The site on YlxQ, a putative ribosomal protein from Streptococcus, poses a problem of mixed chemistry. Its helices present phenylalanine, methionine, leucine and isoleucine side chains, yet charged groups and polar loops share the same surface. An antibody has to cover the greasy parts while accommodating groups that are normally content in water.

Target sequence: MVKAIQDQKAKLVFLANDAGPNLTKKIQDKSDYYQVEVITVFSTLELSIAVGKSRKVLAVTDAGFTKKMRSLME

Starting antibody Fv: VH: EVQLVQSGAEVKKPGSSVKVSCKASGGTFLLSAISWVRQAPGQGLEWMGVIIIAFGGTDYAQKFQGRVTITADESTSTAYMELSSLRSEDTAVYYCARRGHSKGGPGIQYWGQGTLVTVSS VL: NFMLTQPHSVSESPGKTVTISCTRSSGSIGDNLVQWYQQRPGSAPTTVIYRNDKRPSGVPDRFSGSIDSSSNSASLTISGLKTEDEADYYCQSEDVSAREMVFGGGTKLTVL

Backbone model:
């Protein structure tokens, strides 16, 4: 996940709103540095349901989905 | 601000189905997770399931697996819960519920007004 | 799968302090954040505590939440009790491995 941010493959990151402070800081800091937007609207449970396995962080590489999500965050 | 407005009360016979709607207004339907929670008379809150709108993912409490279907229509910002093979024990107020936008962590912040479904012969 | 257990009822006099417990049956109470909901008769629930100990805007500071790892429980504490605090109270957490939202059984608070 952090590698996708560092490699600039991720256009958008979902971070669980119940993630611990260390993970939250790590993802926020890396995403800020590489200019990747972070969305925190979903819990670990909700992200895990969305992708079918336990996840606190989800990187999105699809440009169209990313643009749609960004327009909704304004 | 988010508002969740549910369809009106229904009276149903055993063996039939009910479909309750939950229209969201305000904000960010695509960024929503909509849960359905029911409450039988004099009883506690019982989670039924959830839909994650952006991803289309659903999950249902084991008790309701096979009888409940939760769907959404993005074009009308409306979620639906359908419960089939109704029994008298399904008499309850059914709530749709949504977590707060982008902040607040896990947990519900917005509740619909509730829909009473009465199952009687 | 874990359960959350609450006392069925509690009561206390106006002006006093009450604490409602929420005990987790398996795993650690600290593994998943705890919310508290208030429900007055005939009304939808409302959130009084989220993320273990945070109050939403508009909730009086006499409502507080806490976690106790030694008893594996969460607590809702209401100080300076008022008659309008008479309601049912539910704790809630998420069971990620079971993919469920878990509610406690609820506690009826009577203010005498």
């Amino acid at each position: 996940m952090v590698k996708a941010i560092q490699d600039q493959k991720a256009k958008l990151v979902f971070l669980a709103n119940d993630a611990g402070p260390n993970l939250t800081k790590k993802i926020q800091d890396k995403s800020d540095y590489y200019q990747v937007e972070v969305i925190t609207v979903f819990s670990t449970l909700e992200l895990s349901i969305a992708v079918g396995k336990s996840r606190k962080v989800l990187a999105v590489t699809d440009a169209g989905f990313t643009k749609k999500m960004r327009s909704l965050m304004e | 601000e988010v508002q969740l407005v549910q369809s009106g009360a229904e009276v149903k016979k055993p063996g039939s189905s009910v479909k309750v709607s939950c229209k969201a207004s305000g904000g960010t339907f695509l960024l929503s997770a909509i849960s359905w929670v029911r409450q039988a008379p004099g009883q506690g809150l019982e989670w039924m399931g959830v839909i994650i709108i952006a991803f289309g993912g659903t999950d249902y409490a084991q008790k309701f697996q096979g009888r409940v279907t939760i769907t959404a229509d993005e074009s009308t910002s409306t979620a639906y819960m359908e419960l089939s093979s109704l029994r008298s024990e399904d008499t309850a107020v059914y709530y749709c519920a949504r977590r707060g936008h982008s902040k607040g962590g896990p947990g519900i912040q917005y509740w619909g007004q509730g829909t009473l479904v009465t199952v009687s012969s | 799968n874990f359960m959350l257990t609450q006392p069925h009822s509690v009561s206390e006099s106006p002006g006093k302090t009450v604490t409602i417990s929420c005990t987790r049956s398996s795993g650690s109470i600290g593994d998943n954040l705890v919310q508290w909901y208030q429900q007055r008769p005939g009304s939808a629930p409302t959130t009084v505590i989220y993320r273990n100990d945070k109050r939403p805007s508009g909730v009086p500071d006499r409502f507080s939440g806490s976690i106790d790892s030694s008893s594996n429980s969460a607590s809702l504490t209401i100080s300076g009790l008022k008659t309008e605090d008479e309601a049912d109270y539910y704790c809630q957490s998420e069971d990620v491995s079971a993919r469920e939202m878990v509610f406690g059984g609820g506690t009826k608070l009577t203010v005498l």

All structures and binding outcomes here are computed predictions, and none comes from an experiment. Numbering is sequential along each chain shown. Binder residues are marked HC (heavy chain) or LC (light chain), and unmarked residues belong to the target. Each step is compared with the working design, the best variant up to that point.

## Step 1: LC V96I

LC Val96, in CDR-L3, rests against Thr44 and Leu45. Lengthening it to isoleucine leaves predicted affinity about the same, so valine stays. Isoleucine reaches the same partners, suggesting that the extra carbon finds little to bury. Nearby, LC Glu94 loses both a hydrogen bond to Ser43 and its close approach to Glu46.

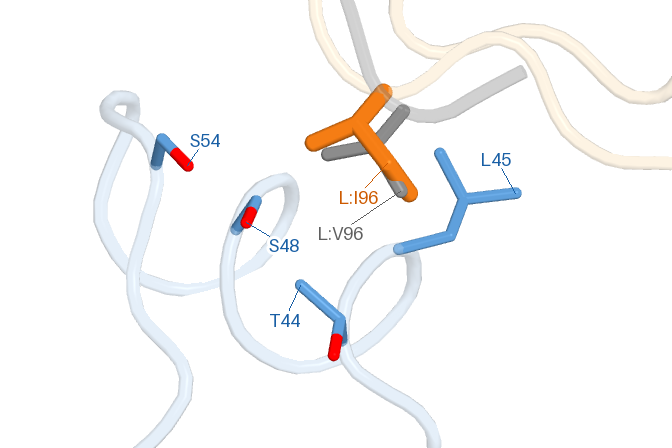
LC V96I beside Thr44, Leu45, Ser48 and Ser54, with the old side chain gray, the new one orange and target residues blue. In every panel, a dashed line is a polar contact in that particular model; some don't hold up in repeat predictions, and the text doesn't count them.

## Step 2: LC E94Y

LC Glu94, also in CDR-L3, touches Leu45 and hydrogen bonds to Ser43, but lies near the like charges of Asp18 and Glu46. With tyrosine here, expected binding is essentially unchanged, and the mutation is set aside. The ring keeps Leu45 and removes the charge conflict. Any relief may be offset by lost hydrogen bonds, both to Ser43 and between LC Arg51 and Asn17.

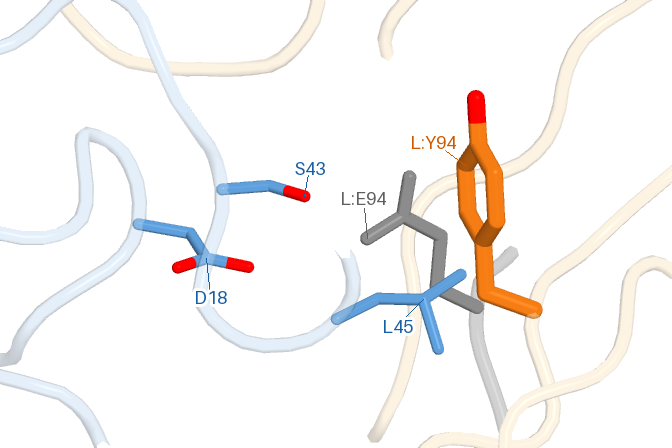
LC E94Y with Asp18, Ser43 and Leu45.

## Step 3: LC E94V

A small hydrophobic side chain now replaces the same glutamate beside Ser43 and Leu45. Predicted affinity holds level, and glutamate remains. Valine touches only Leu45, so trading away both the charge and the hydrogen bond appears to bring no net benefit.

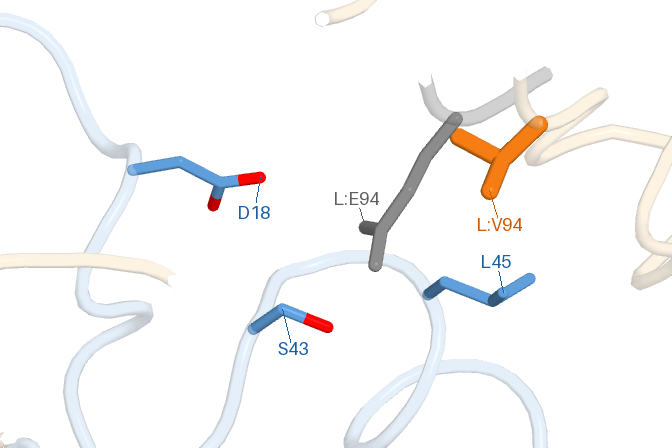
LC E94V near Asp18, Ser43 and Leu45.

## Step 4: HC G57A

HC Gly57, in CDR-H2, only grazes Ile49. The alanine variant is expected to be a stronger binder and becomes the working design. Its methyl group settles against Ile49, probably burying more of that helical side chain. Alanine may also restrict the loop's flexibility.

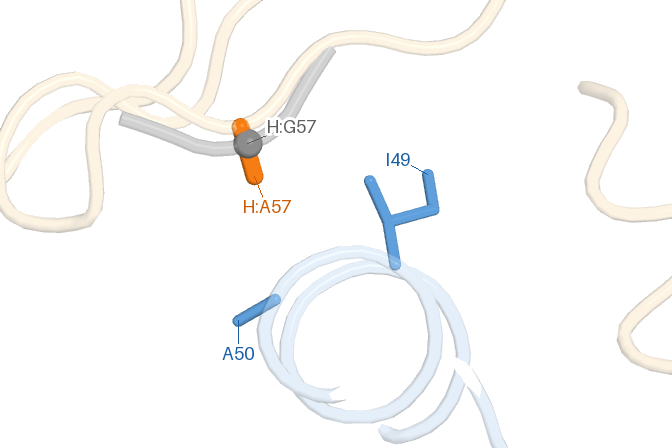
HC G57A next to Ile49 and Ala50.

## Step 5: HC D59P

HC Asp59, further along CDR-H2, also leans on Ile49. With proline in its place, predicted affinity falls, and the mutation is dropped. Proline still meets Ile49, but HC Leu30 loses Lys68 and Met69, and HC Phe55 loses Leu58. A plausible cause is that proline's constrained backbone shifts how the heavy chain loops sit.

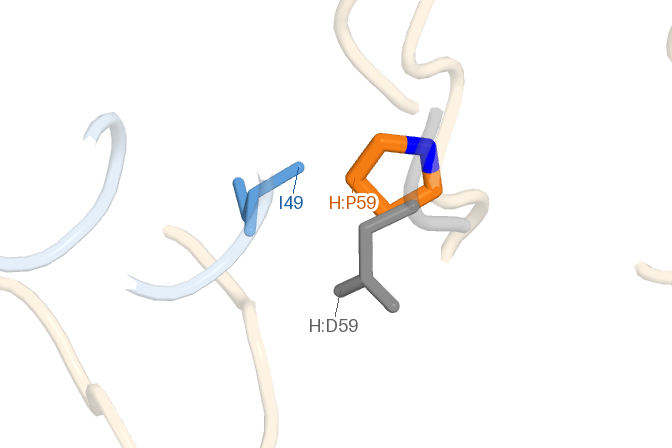
HC D59P beside Ile49.

## Step 6: HC L31Q and LC R99L

HC Leu31, in CDR-H1, contacts Leu72 and Met73, while LC Arg99, in CDR-L3, lies against Ile49 and Gly52 and hydrogen bonds to the latter's backbone. Changing them to glutamine and leucine makes little difference to predicted affinity, and neither is kept. HC Gln31 meets Val41, and LC Leu99 covers Ser48 and Ile49 without the hydrogen bond. Gains and losses may cancel, but the individual effects cannot be separated.

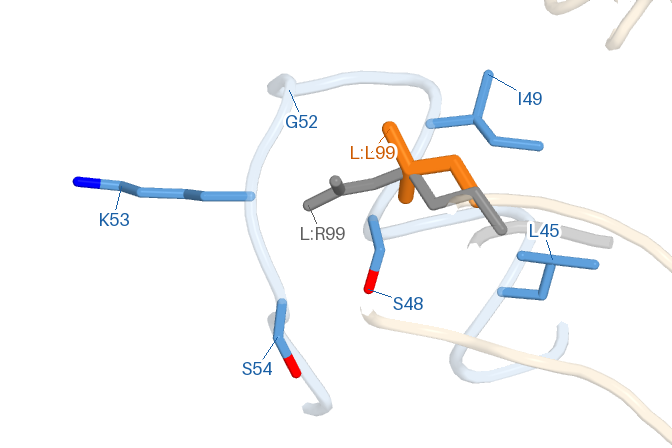
LC R99L among Leu45, Ser48, Ile49 and Gly52.

## Step 7: HC L31Y

Here the leucine against Leu72 and Met73 becomes tyrosine. The result is expected to be a weaker binder, so leucine stays. Tyrosine retains both partners and adds Val41, but neighbouring HC Leu30 loses Met69. The larger ring may fit only at its neighbour's expense.

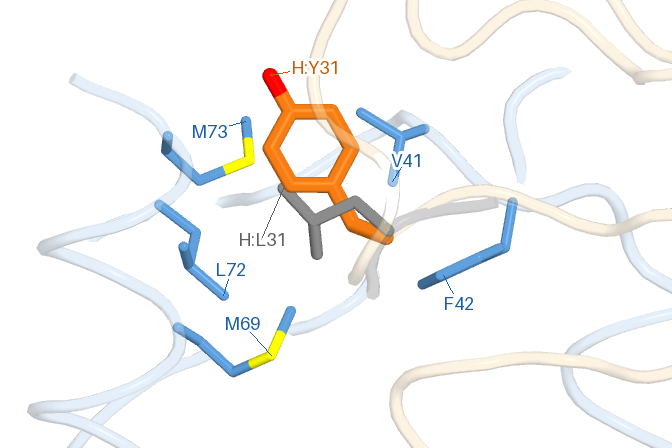
HC L31Y with Val41, Met69, Leu72 and Met73.

## Step 8: HC F55V and HC R99Y

HC Phe55, in CDR-H2, nestles among Phe14, Phe42, Ala50, Leu58 and Phe65, and HC Arg99, in CDR-H3, forms a salt bridge with Glu46. Predicted affinity falls when they become valine and tyrosine, and the pair is discarded. Valine reaches only Ala50 and Phe65, while tyrosine touches Glu46 without balancing its charge. Either an underfilled hydrophobic patch or the missing salt bridge could be responsible.

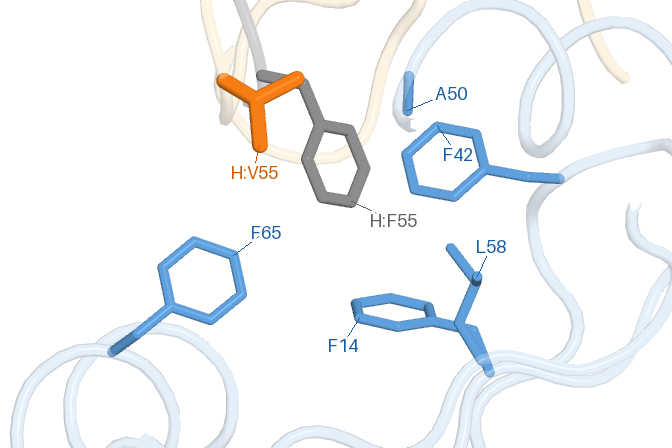
HC F55V amid Phe14, Phe42, Ala50, Leu58 and Phe65.

## Step 9: LC E94D

Aspartate shortens LC Glu94, which contacts Ser43 and Leu45 close to Asp18 and Glu46. Predicted affinity rises, and the mutation joins the working design. LC Asp94 keeps Leu45 and remains near Asp18, but no longer approaches Glu46 or bonds to Ser43. Elsewhere, HC Gly105 gains a backbone hydrogen bond to Asn17. Reduced repulsion cannot be the whole explanation, since tyrosine and valine remove the charge without benefit; the new backbone bond may contribute.

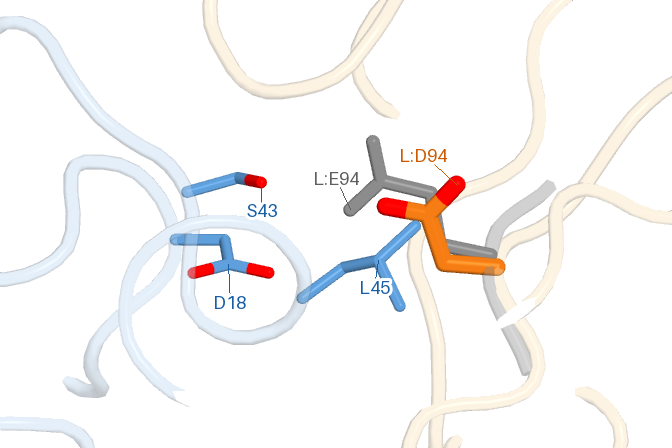
LC E94D alongside Asp18, Ser43 and Leu45.

## Step 10: HC T28I

HC Thr28, in CDR-H1, touches Leu72. An isoleucine here is expected to bind about equally well and is not adopted. It extends to Met73, and HC Ala33 picks up Phe42, but HC Ala54 loses Met69. Packing seems to be redistributed with little overall gain.

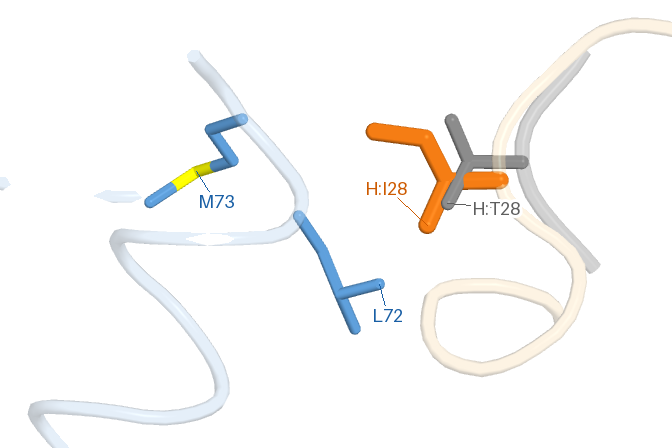
HC T28I beside Leu72 and Met73.

## Step 11: HC I52Y and HC P106Q

HC Ile52, in CDR-H2, sits against Phe42, Glu46 and Ile49, whereas HC Pro106, in CDR-H3, just brushes Asn17, Asp18 and Ser43. With tyrosine and glutamine substituted, predicted affinity falls sharply, and both are rejected. Neither new residue can be placed reliably, so contacts offer no explanation. Tyrosine could be too bulky for this spot, or CDR-H3 could depend on proline for its shape.

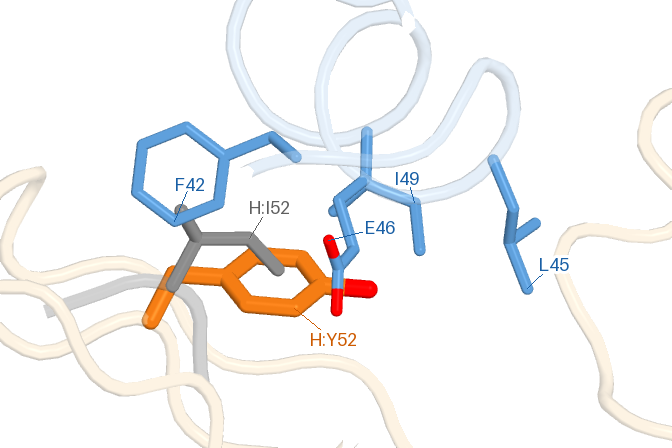
HC I52Y with Phe42, Leu45, Glu46 and Ile49.

## Step 12: HC D59E

The aspartate against Ile49 gains a methylene group and keeps its charge. Predicted affinity scarcely moves, leaving the working design as it is. Glutamate likewise touches only Ile49, and its extra reach apparently finds no new partner.

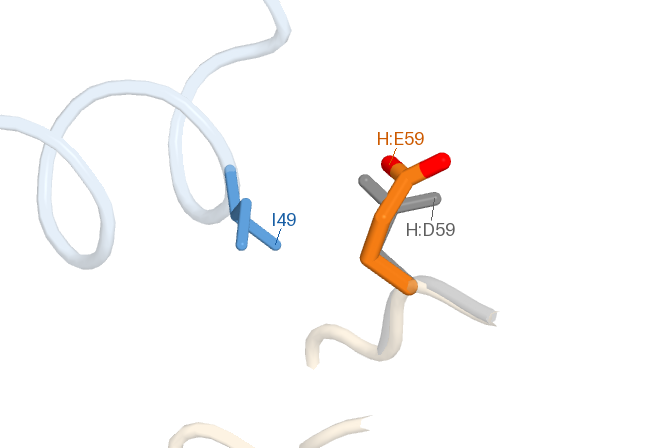
HC D59E next to Ile49.

## Step 13: HC L30S and HC A54I

HC Leu30, in CDR-H1, covers Lys68, Met69 and Leu72, while HC Ala54, in CDR-H2, touches Met69. The first shrinks to serine as the second grows to isoleucine. This variant is expected to be a stronger binder, and both mutations are carried forward.

HC Ser30 keeps only Leu72, but HC Ile54 spans Phe42, Phe65, Lys68 and Met69. Around them, HC Leu31 exchanges Val41 for Met69, and HC Phe55 loses Leu58. Isoleucine probably takes over the vacated helix surface while reaching further into the aromatic patch, although neither mutation is tested alone.

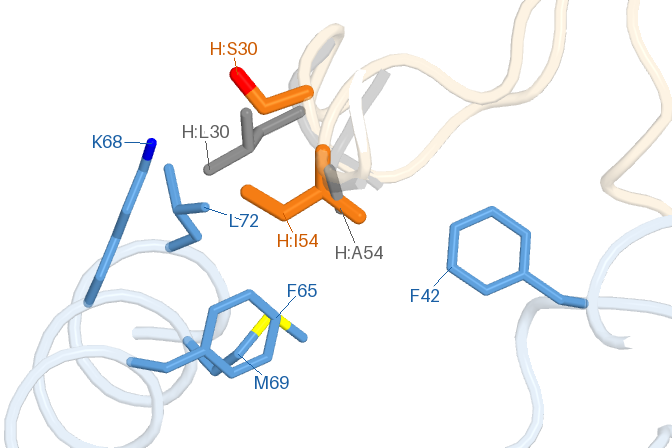
HC A54I and HC L30S with Phe42, Phe65, Lys68, Met69 and Leu72.

## Step 14: LC R51T and LC D94L

LC Arg51, in CDR-L2, hydrogen bonds to the Asn17 backbone, and LC Asp94 touches Leu45 near Asp18. On replacing them with threonine and leucine, predicted affinity falls steeply, so neither stays. Threonine makes no stable contact with the target, while leucine keeps Leu45. Because uncharged residues at LC position 94 are tolerated in earlier steps, suspicion rests on the lost arginine, though giving up aspartate's advantage probably adds to the cost.

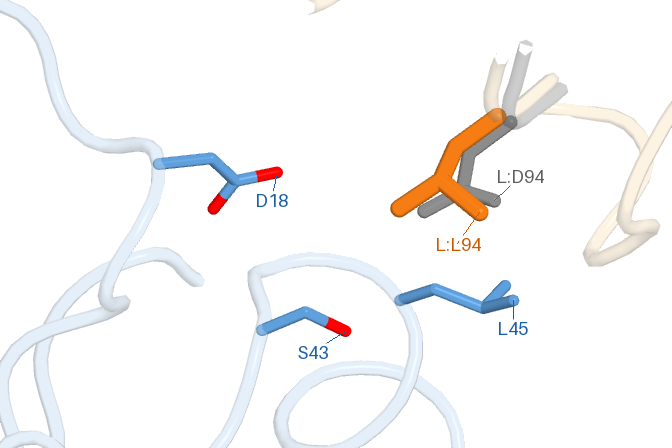
LC D94L near Asp18, Ser43 and Leu45.

## Step 15: HC D59E

Glutamate again replaces the aspartate on Ile49, now with HC Ser30 and HC Ile54 present. Expected binding is about the same, and aspartate is retained. Ile49 is still the only partner, suggesting that the repacking elsewhere in CDR-H2 opens no opportunity here.

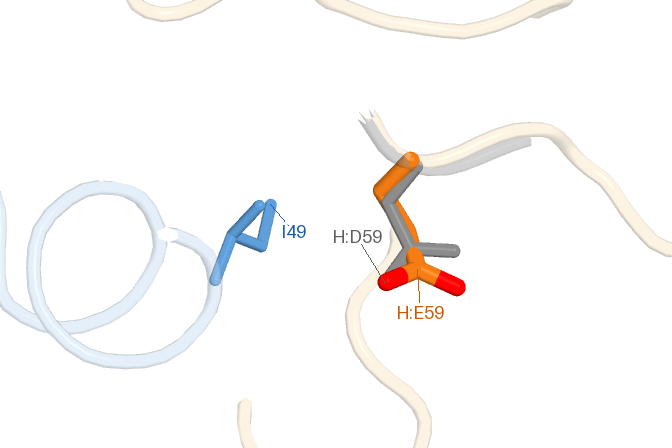
HC D59E shown with Ile49.

## Step 16: HC L31Q and LC R51Y

HC Leu31 now lies on Met69 and Leu72, and LC Arg51 still bonds to the Asn17 backbone. Glutamine and tyrosine at these positions give what is expected to be a weaker binder, which is not kept. LC Tyr51 preserves the hydrogen bond and touches Asp18. HC Gln31 moves to Met73 and bonds to its backbone, while HC Ile54 loses Phe65 and Lys68. Disturbed heavy chain packing is a likely cause, but removing a positive charge near Asp18 could also matter.

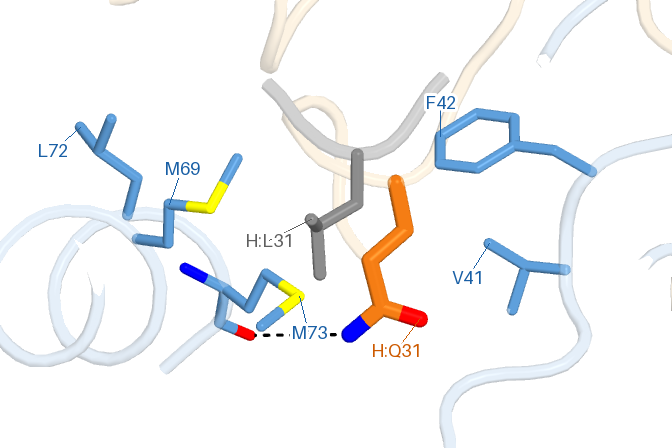
HC L31Q among Val41, Phe42, Met69, Leu72 and Met73.

## Step 17: LC V96T

Threonine puts a hydroxyl in place of one methyl of LC Val96, which contacts Thr44 and Leu45. Predicted affinity stays level, and valine remains. Both contacts persist, as they do with isoleucine, so this position seems to accept several beta-branched side chains.

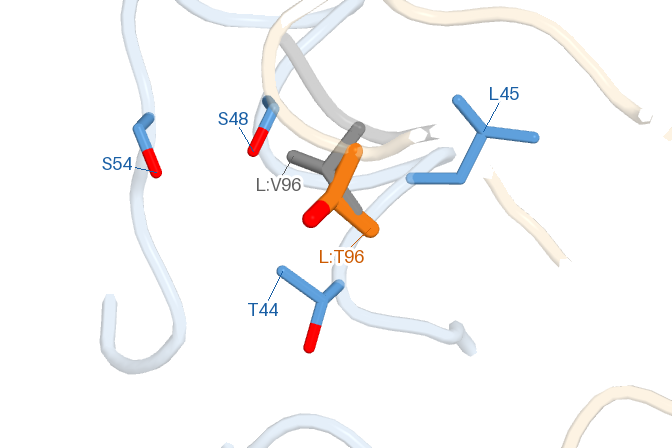
LC V96T beside Thr44, Leu45, Ser48 and Ser54.

## What the predictions favor

The best design overall carries HC L30S, HC A54I, HC G57A and LC E94D. It is expected to be a far stronger binder than the starting antibody, with moderate confidence in the modelled interface.

Final sequence: VH: EVQLVQSGAEVKKPGSSVKVSCKASGGTFSLSAISWVRQAPGQGLEWMGVIIIIFGATDYAQKFQGRVTITADESTSTAYMELSSLRSEDTAVYYCARRGHSKGGPGIQYWGQGTLVTVSS VL: NFMLTQPHSVSESPGKTVTISCTRSSGSIGDNLVQWYQQRPGSAPTTVIYRNDKRPSGVPDRFSGSIDSSSNSASLTISGLKTEDEADYYCQSDDVSAREMVFGGGTKLTVL

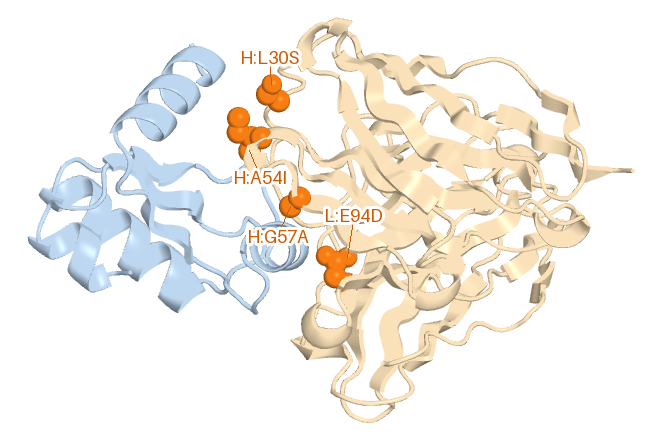
The final complex, with the target pale blue, the binder pale orange and side chains that differ from the start as orange spheres.

The predictions favor a hydrophobic CDR-H2 as the heart of the interface. HC Ile54 and aromatic HC Phe55 cover the patch around Phe42 and Phe65, while HC Ile52 and the small HC Ala57 meet Ile49. In CDR-H1, serine at HC position 30 accompanies the larger HC Ile54, and leucine at HC position 31 suits Met69 and Leu72.

For the polar parts of the site, the favored arrangement pairs HC Arg99 with Glu46 and gives Asn17 hydrogen bonds from LC Arg51 and the HC Gly105 backbone. Aspartate fares best of the residues tried at LC position 94. HC positions 28 and 59 and LC position 96 tolerate side chains of similar shape with no predicted gain.

The predictions argue against proline at HC position 59 and tyrosine at HC position 31. Less certainly, because the evidence comes from paired mutations, they also discourage enlarging HC Ile52, shrinking HC Phe55, or replacing HC Arg99, HC Pro106 or LC Arg51.